# Substitutions in a minibinder against a thioredoxin-dependent peroxiredoxin

The target is a thioredoxin-dependent peroxiredoxin from the Terrabacteria group.

Target sequence: MTERVILEPGQPAPDFSLQDQDGNTRSLADFRGEKVVLFFIPEAMTPACTKESCEFQESSDQLATAGYRVLGMSRDSVERLRRFADRDGLEYPFLSDPDAAVHRAYGAYGTKNSYGRIVEGVIRSTFVIDADGLIEHALTNIKATGHVARVLKLLGLDA

Starting binder sequence: SLLAYYERKLAEYIAQARELFEALMRGEISQAEYRRRFRPLRRIIQRYKELVRRAAAEEARRQ

Predicted starting complex, target first:
Amino acid sequence: MTERVILEPGQPAPDFSLQDQDGNTRSLADFRGEKVVLFFIPEAMTPACTKESCEFQESSDQLATAGYRVLGMSRDSVERLRRFADRDGLEYPFLSDPDAAVHRAYGAYGTKNSYGRIVEGVIRSTFVIDADGLIEHALTNIKATGHVARVLKLLGLDA
Amino acid sequence: SLLAYYERKLAEYIAQARELFEALMRGEISQAEYRRRFRPLRRIIQRYKELVRRAAAEEARRQ
């Protein structure tokens, strides 16, 4: 019985090597020298996940100007992520982790309450990773509503 | 150069911390043991990050 991993600021972010919605392999090392906002969603194309993903897209130019690259992650297949990106105009990489191995390494998978039942699943989370690949902020078990605005405020980018 | 030396040291300690985390993920150590061993690495990593920052700023002023 392994408790959910809790990442601490200052530690190296767990590595990954996963395909994005275009079939391109993306690893965390590809982003050395840049900062990363990596967010985990329970399921592509659902209303809450769509709203969160679109809000990150709307903020992506502002984030890029401040040196942050946005990456999404979910257990959805590459094909389903392609459909999600096409439907909703998402341009940043969305990474497919179908066995949840990377989710577990980030502590983004575990026990949650779903309509009164205790189930295991993806825990909505966002990690800010600095240019050295170290965790700057670890936000787990968050609500989708208002989340992107809270991330922007955390990074000093709110207007 | 001093900047290059600090950058190499930073990378070495980050690699050590990554190896420690991977041992946790393989089940070789507990979360408590990981935190105990990571804490001193975190301090060393933060020290070298500051040394890199200062050395980089010094070189920028000279150019």

All structures, and all judgments of whether a change strengthens, weakens or preserves binding, are computed rather than measured.

## 1. I45Y

With I45Y, the binder is predicted to hold the target about as firmly as the starting design, which remains the current lead. Ile45, in binder helix 2, only grazes target Leu134. The larger tyrosine rests against that leucine and hydrogen-bonds to the backbone of target Gly10, while binder Arg39 and Arg42 gain salt bridges to target Glu8. These added contacts bring no clear benefit.

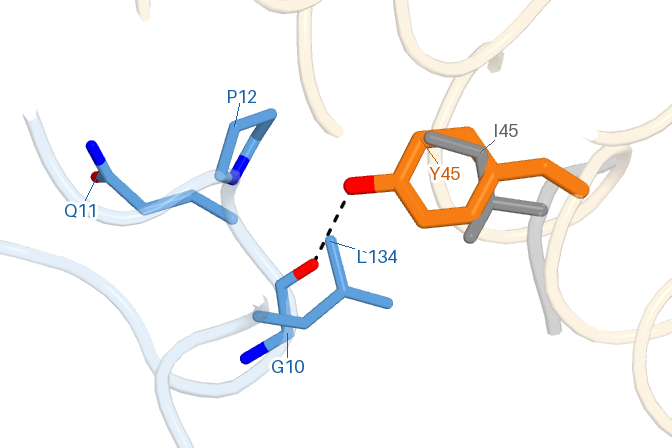
I45Y near target Gly10, Gln11, Pro12 and Leu134, with the old side chain in gray, the new one in orange and target residues in blue. Only one of the repeated predictions is pictured each time, with dashes for its possible hydrogen bonds; the description keeps to bonds found in a majority of the models.

## 2. A17V/Y34S/K49T

Under A17V/Y34S/K49T, the interface is expected to become far weaker, and the variant is dropped. In the lead, binder Ala17 sits against target Pro12, Tyr34 brushes target Gln11, and Lys49 forms a salt bridge with target Asp130 while lying along Leu134. The variant cannot be placed reliably on the target. Threonine lacks the charge for that salt bridge, which may contribute, but the substitutions are not tested separately.

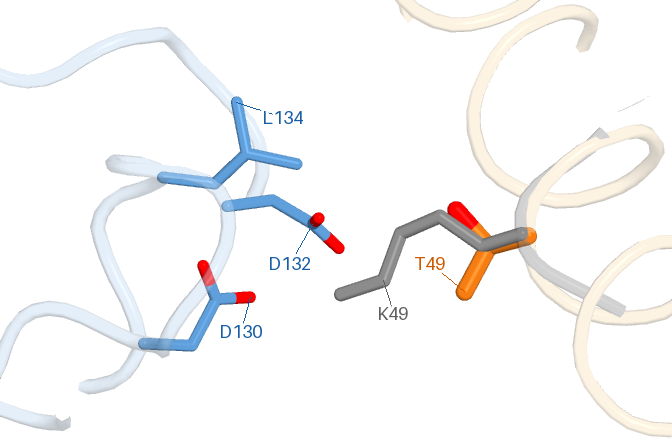
K49T, superimposed on the earlier design's pose, with target Asp130, Asp132 and Leu134.

## 3. E7R/Q46M

Predicted binding stays roughly put with E7R/Q46M, so the lead is unchanged. Binder position 7, in helix 1, makes no lasting target contact as either glutamate or arginine. In helix 2, Gln46 skims target Gly10, and methionine loses that marginal contact. Binder Lys49 gains a salt bridge to target Asp132, but both substituted positions appear peripheral.

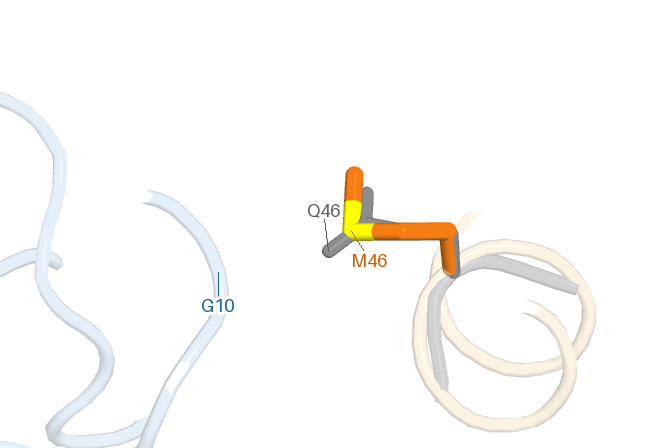
Q46M with target Gly10.

## 4. R18G/Y34L/K49I

Against the current lead, R18G/Y34L/K49I is computed to bind far more weakly and is not kept. Binder Arg18, in helix 1, normally lies against target Pro12 and pairs with Asp15, despite the nearby positive charge of target Arg32. Glycine removes that side chain and tends to destabilize helices, isoleucine cannot reproduce the Lys49 salt bridge to target Asp130, and leucine replaces the ring beside target Gln11. Lost charge pairing is a plausible cause, although there is no dependable bound structure to confirm it.

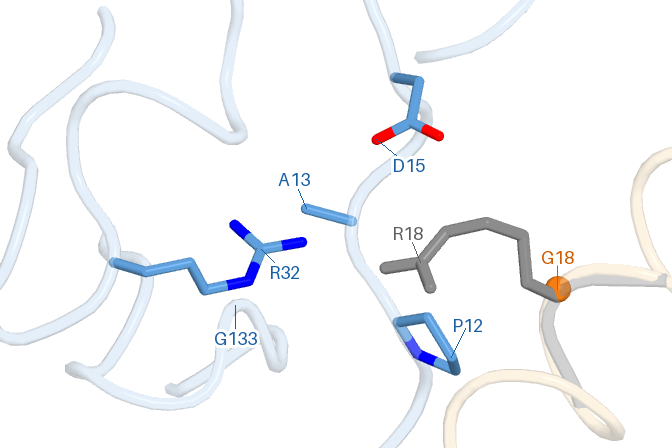
R18G, superimposed on the earlier design's pose, with target Pro12, Ala13, Asp15, Arg32 and Gly133.

## 5. I14V/Q31I

Per the model, I14V/Q31I probably lowers affinity, and the starting design stays in the lead. Binder Ile14, in helix 1, spans the nonpolar target residues Pro12 and Leu134, while Gln31, in helix 2, lightly touches target Val5 and Ile6. The variant's binding mode is uncertain. Valine has less reach and isoleucine lacks glutamine's polar amide, so either substitution could be responsible.

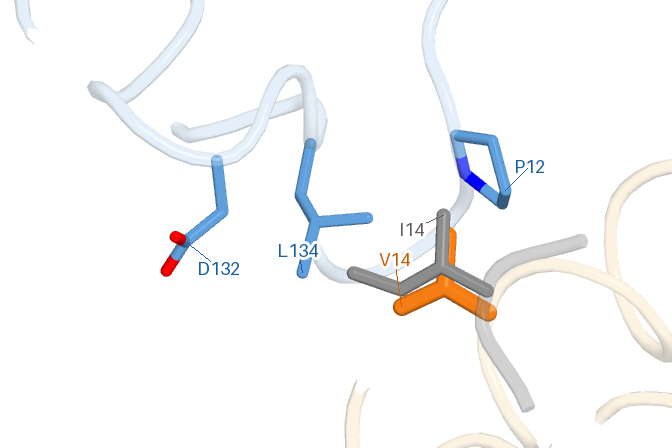
I14V with target Pro12, Asp132 and Leu134.

## 6. M25V/Y34F

In the M25V/Y34F variant, the binder's predicted hold on the target is stronger, and this design becomes the current lead. Shortening Met25 to valine in helix 1 gives up contact with target Val5 and Ala105. In helix 2, Phe34 settles against target Glu8 and Gln11, where tyrosine only brushes Gln11. Binder Phe21 also reaches target Gln11, and binder Gln31 now rests on target Ile6 and hydrogen-bonds to its backbone. Removing the tyrosine hydroxyl may let helix 2 seat more closely, though neither substitution is isolated.

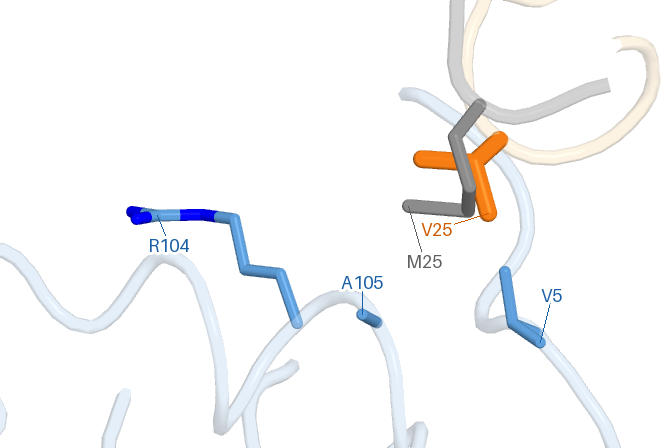
M25V with target Val5, Arg104 and Ala105.

## 7. Q31N/F38M

With Q31N/F38M, the binder is predicted to hold the target far less firmly, and the pair is discarded. Both positions lie in helix 2, where Gln31 bonds to the backbone of target Ile6 and Phe38 covers target Glu8, Gly10 and Gln11. No reliable complex emerges for the variant. Asparagine may be too short to keep the hydrogen bond, and flexible methionine may cover this loop less well than a flat ring.

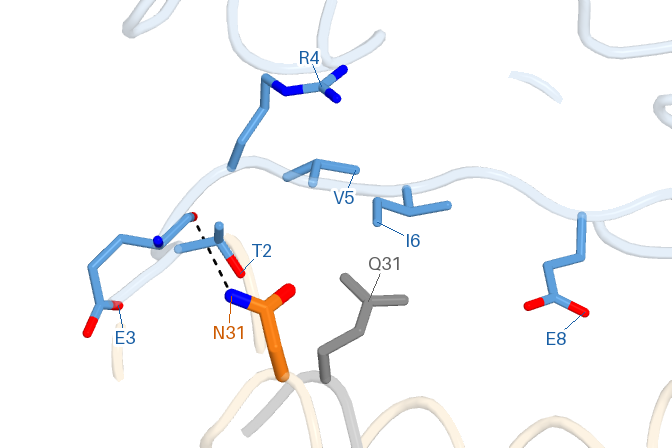
Q31N with target residues including Arg4, Val5, Ile6 and Glu8.

## 8. Q31L

Under Q31L alone, the modelled interface becomes far weaker, so the lead keeps Gln31. Leucine is similar in size to glutamine, but its side chain cannot hydrogen-bond to the backbone of target Ile6, and the variant has no well-defined placement. Together with the losses in variants carrying isoleucine or asparagine here, this suggests that the site needs both the amide and the reach of glutamine.

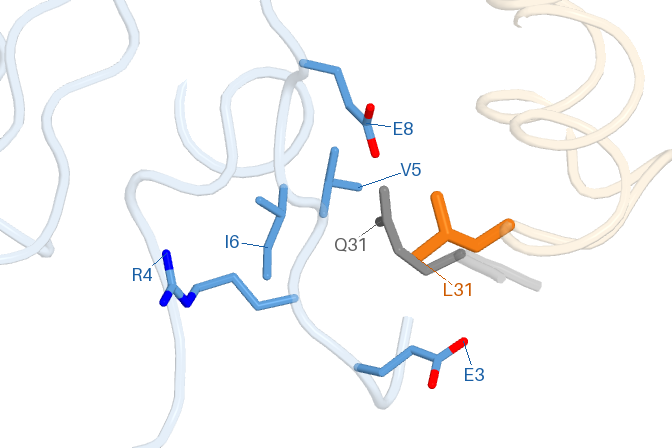
Q31L with target Glu3, Arg4, Val5, Ile6 and Glu8.

## 9. F38V/K49L

Predicted binding goes down sharply with F38V/K49L, which is not carried forward. Valine offers much less surface than binder Phe38 presents to target Glu8, Gly10 and Gln11, and leucine removes the charge that pairs binder Lys49 with target Asp130. The new contacts cannot be assigned with confidence. As in steps 2 and 4, a large loss accompanies replacement of Lys49, but again alongside another change.

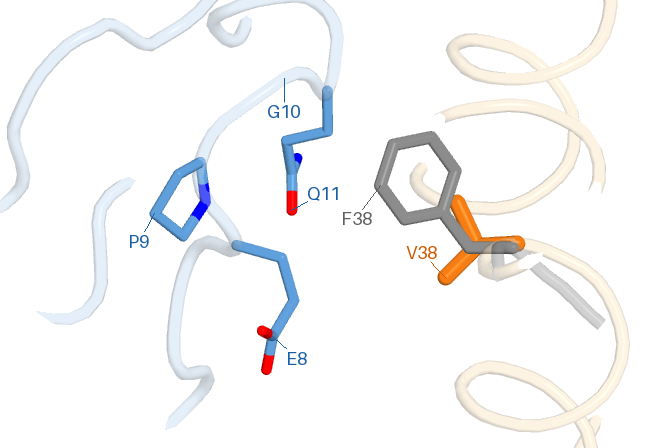
F38V, superimposed on the earlier design's pose, with target Glu8, Pro9, Gly10 and Gln11.

## 10. E7R/F21L/Q46M

Compared with the current lead, E7R/F21L/Q46M is computed to bind more strongly and replaces it. Binder Phe21, in helix 1, touches target Val5, Leu7, Gln11 and Pro14. The smaller leucine sits on target Pro12 and Pro14, and binder Val25 now reaches target Ala105, although some packing elsewhere on target Pro12 and Glu8 is lost. Binder Arg7 and Met46 make no lasting contact and are neutral as a pair in step 3, so F21L is the likeliest source of the gain.

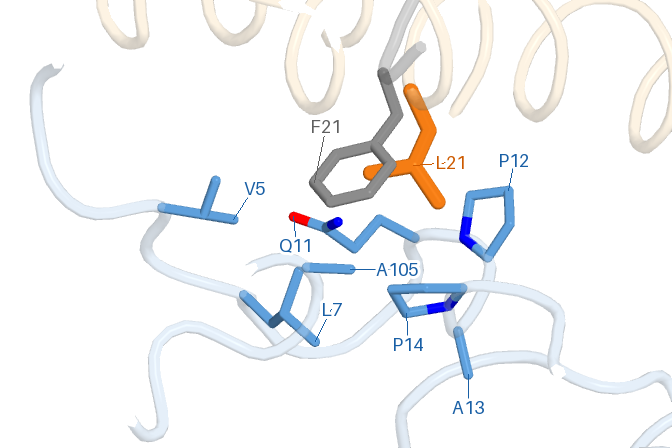
F21L with target residues including Val5, Leu7, Pro12 and Pro14.

## 11. I14F/L21I

Per the model, I14F/L21I probably lowers affinity by a wide margin, and the lead stands. In the lead, binder Ile14 meets target Leu134, and Leu21 meets target Pro12 and Pro14. The variant has no trustworthy bound arrangement. Phenylalanine adds bulk, and isoleucine branches closer to the backbone than leucine, so either could disturb how helix 1 lies on the target.

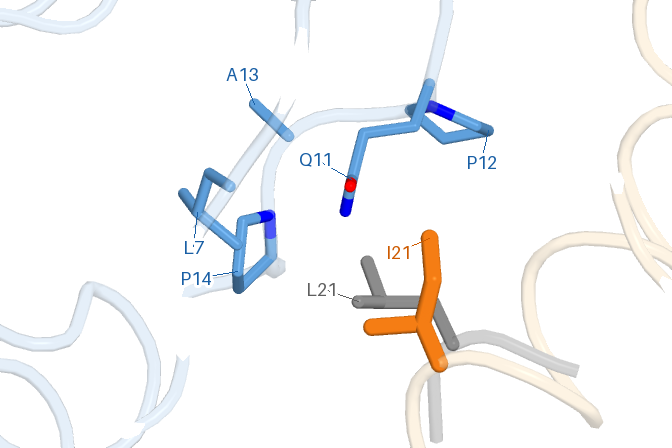
L21I with target Leu7, Gln11, Pro12, Ala13 and Pro14.

## 12. A23L

In the A23L variant, the binder's computed hold is stronger, making it the current lead. Neither alanine nor leucine at this helix 1 position stays in contact with the target, and no contacts change elsewhere. The interface therefore does not explain the gain.

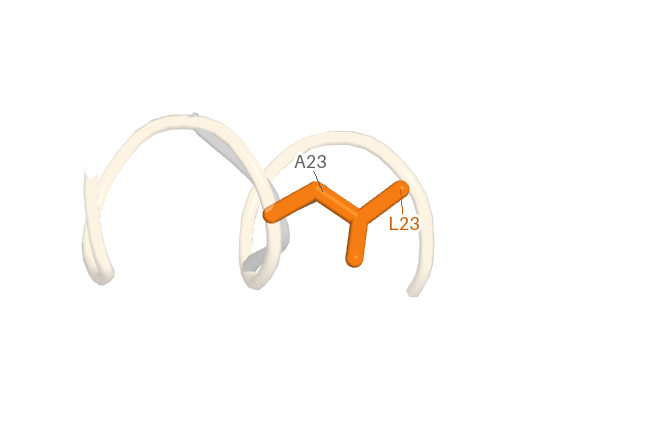
A23L, with no target residue close enough to be drawn.

## 13. L21F

With L21F, the binder is predicted to hold the target less firmly, so Leu21 is retained. The restored ring regains target Val5, Leu7 and Gln11 and keeps Pro14, but leaves Pro12. Binder Val25 also loses target Ala105, and binder Phe38 loses target Pro12. This reversal isolates position 21 and supports the reading of step 10: leucine appears to fit the proline surface better, even though phenylalanine touches more of the target.

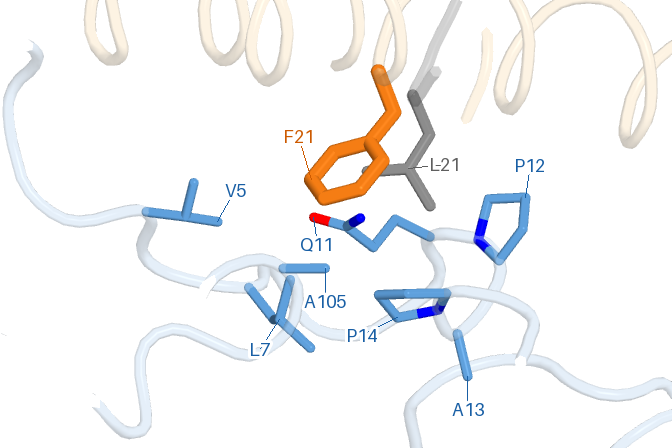
L21F with target residues including Val5, Leu7, Pro12, Pro14 and Ala105.

## 14. F38M/I45V

Under F38M/I45V, the interface is expected to become weaker, and the pair is set aside. Binder Met38 keeps the phenylalanine's contacts with target Gln11 and Pro12 but loses Gly10, while Val45, like isoleucine, only grazes target Leu134. New contacts from binder Arg42 and Lys49 do not compensate. A flat ring may suit the exposed backbone at target Gly10, consistent with steps 7 and 9, although position 38 is never changed alone.

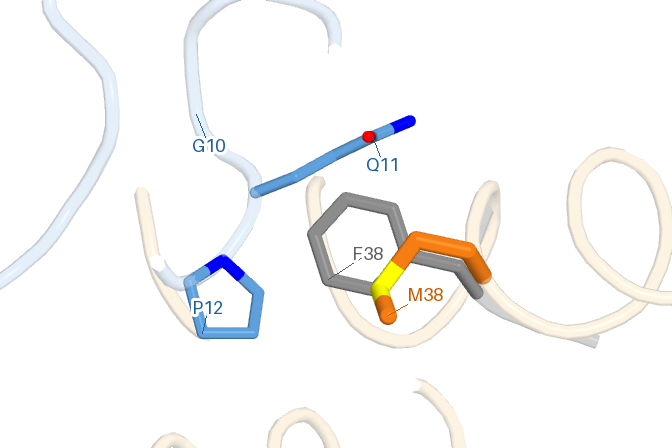
F38M with target Gly10, Gln11 and Pro12.

## 15. E19A/R43P

Predicted binding goes up with E19A/R43P, and the variant becomes the current lead. Neither binder position 19, in helix 1, nor 43, in helix 2, has a persistent target contact before or after. Elsewhere, binder Lys49 gains a salt bridge to target Asp132, and binder Phe38 loses target Pro12. That salt bridge also appears without a gain in steps 3 and 14, so the cause remains unclear. Proline usually disrupts helices, and this paired result does not show that it helps by itself.

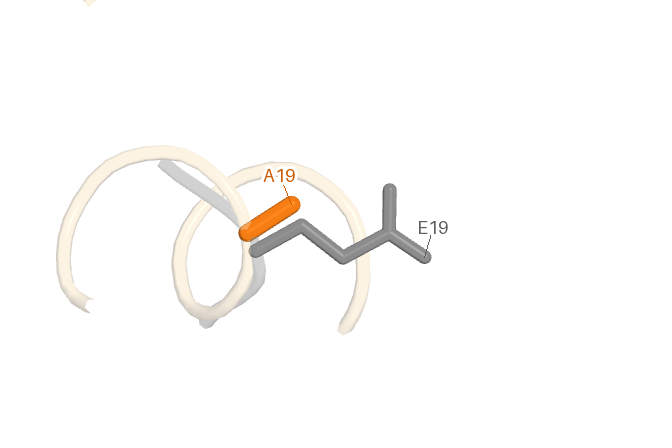
E19A, with no target residue near enough to be shown.

## 16. I14F/A17V/L21A

Relative to the current lead, I14F/A17V/L21A is computed to bind far more weakly and is rejected. Binder Phe14 adds target Pro12 and Asp132 to the existing Leu134 contact, and Val17 stays on target Pro12 as alanine does. Binder Ala21, however, no longer reaches target Pro12 or Pro14, and Phe38 loses target Gly10. Uncovering the proline surface is a plausible cause, but Phe14 also features in the large loss of step 11 and may contribute.

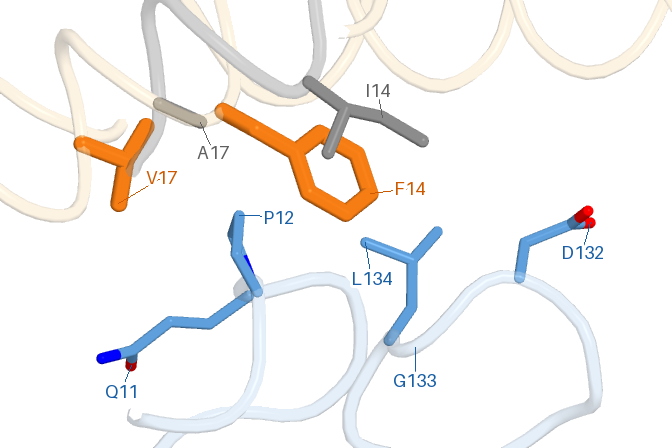
I14F and A17V with target Gln11, Pro12, Asp132, Gly133 and Leu134.

## 17. A17G/V25I

Per the model, A17G/V25I probably leaves affinity about the same, and the lead is kept. Without alanine's methyl group, binder Gly17 only skims target Pro12. The larger Ile25 keeps target Ala105 and adds Pro14, while binder Phe38 regains target Pro12. A loss at one position may offset a gain at the other, or both changes may matter little.

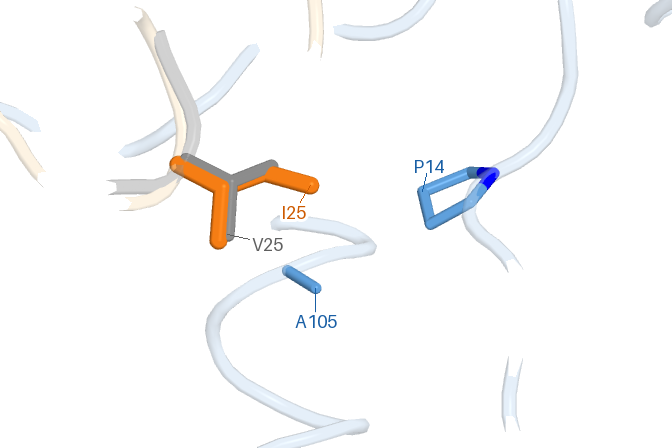
V25I with target Pro14 and Ala105.

## Final design and target preferences

The best design is the lead from step 15. It carries E7R/E19A/F21L/A23L/M25V/Y34F/R43P/Q46M and is predicted to bind far more strongly than the starting design, with a confidently modelled interface.

Final binder sequence: SLLAYYRRKLAEYIAQARALLELLVRGEISQAEFRRRFRPLRPIIMRYKELVRRAAAEEARRQ

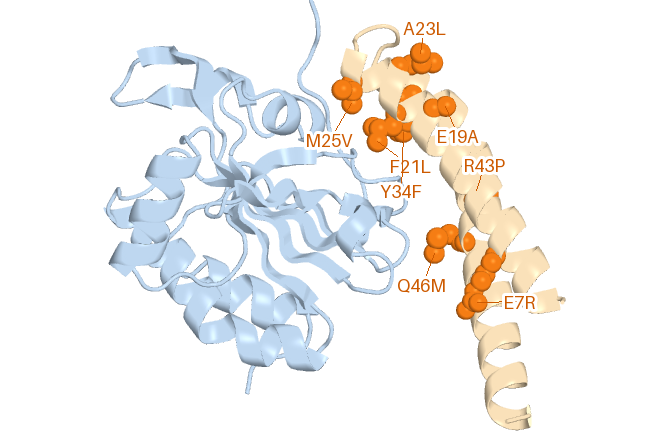
The final complex, with the target in pale blue, the binder in pale orange and side chains that differ from the start as orange spheres.

The predictions favor a binder whose helices cover the target's N-terminal loop from Val5 to Asp15. On binder helix 1, they favor aliphatic side chains of small to moderate size: Ile14 against target Leu134, Ala17 against Pro12, Leu21 across Pro12 and Pro14, Leu24 against Val5, and Val25 against Ala105. Leucine over phenylalanine at position 21 is the best supported of these choices.

On binder helix 2, they favor glutamine at 31, which hydrogen-bonds to the backbone of target Ile6, and phenylalanines at 34 and 38 over the target's Gly10–Gln11 stretch. Positive side chains complement the acidic surroundings: binder Arg18 pairs with target Asp15, Arg35 with Glu8, and Lys49 with Asp130 and Asp132. Binder Arg18 and Arg42 also hydrogen-bond to the target backbone.

The predictions argue against a nonpolar residue at binder position 31 or a return to phenylalanine at 21. On evidence from combined substitutions only, they also disfavor shortening Gln31, placing isoleucine or alanine at 21, replacing Ile14 or Phe38, and removing the charge of Arg18 or Lys49. Added contacts alone do not ensure stronger predicted binding, and some gains come from positions that make no lasting contact with the target.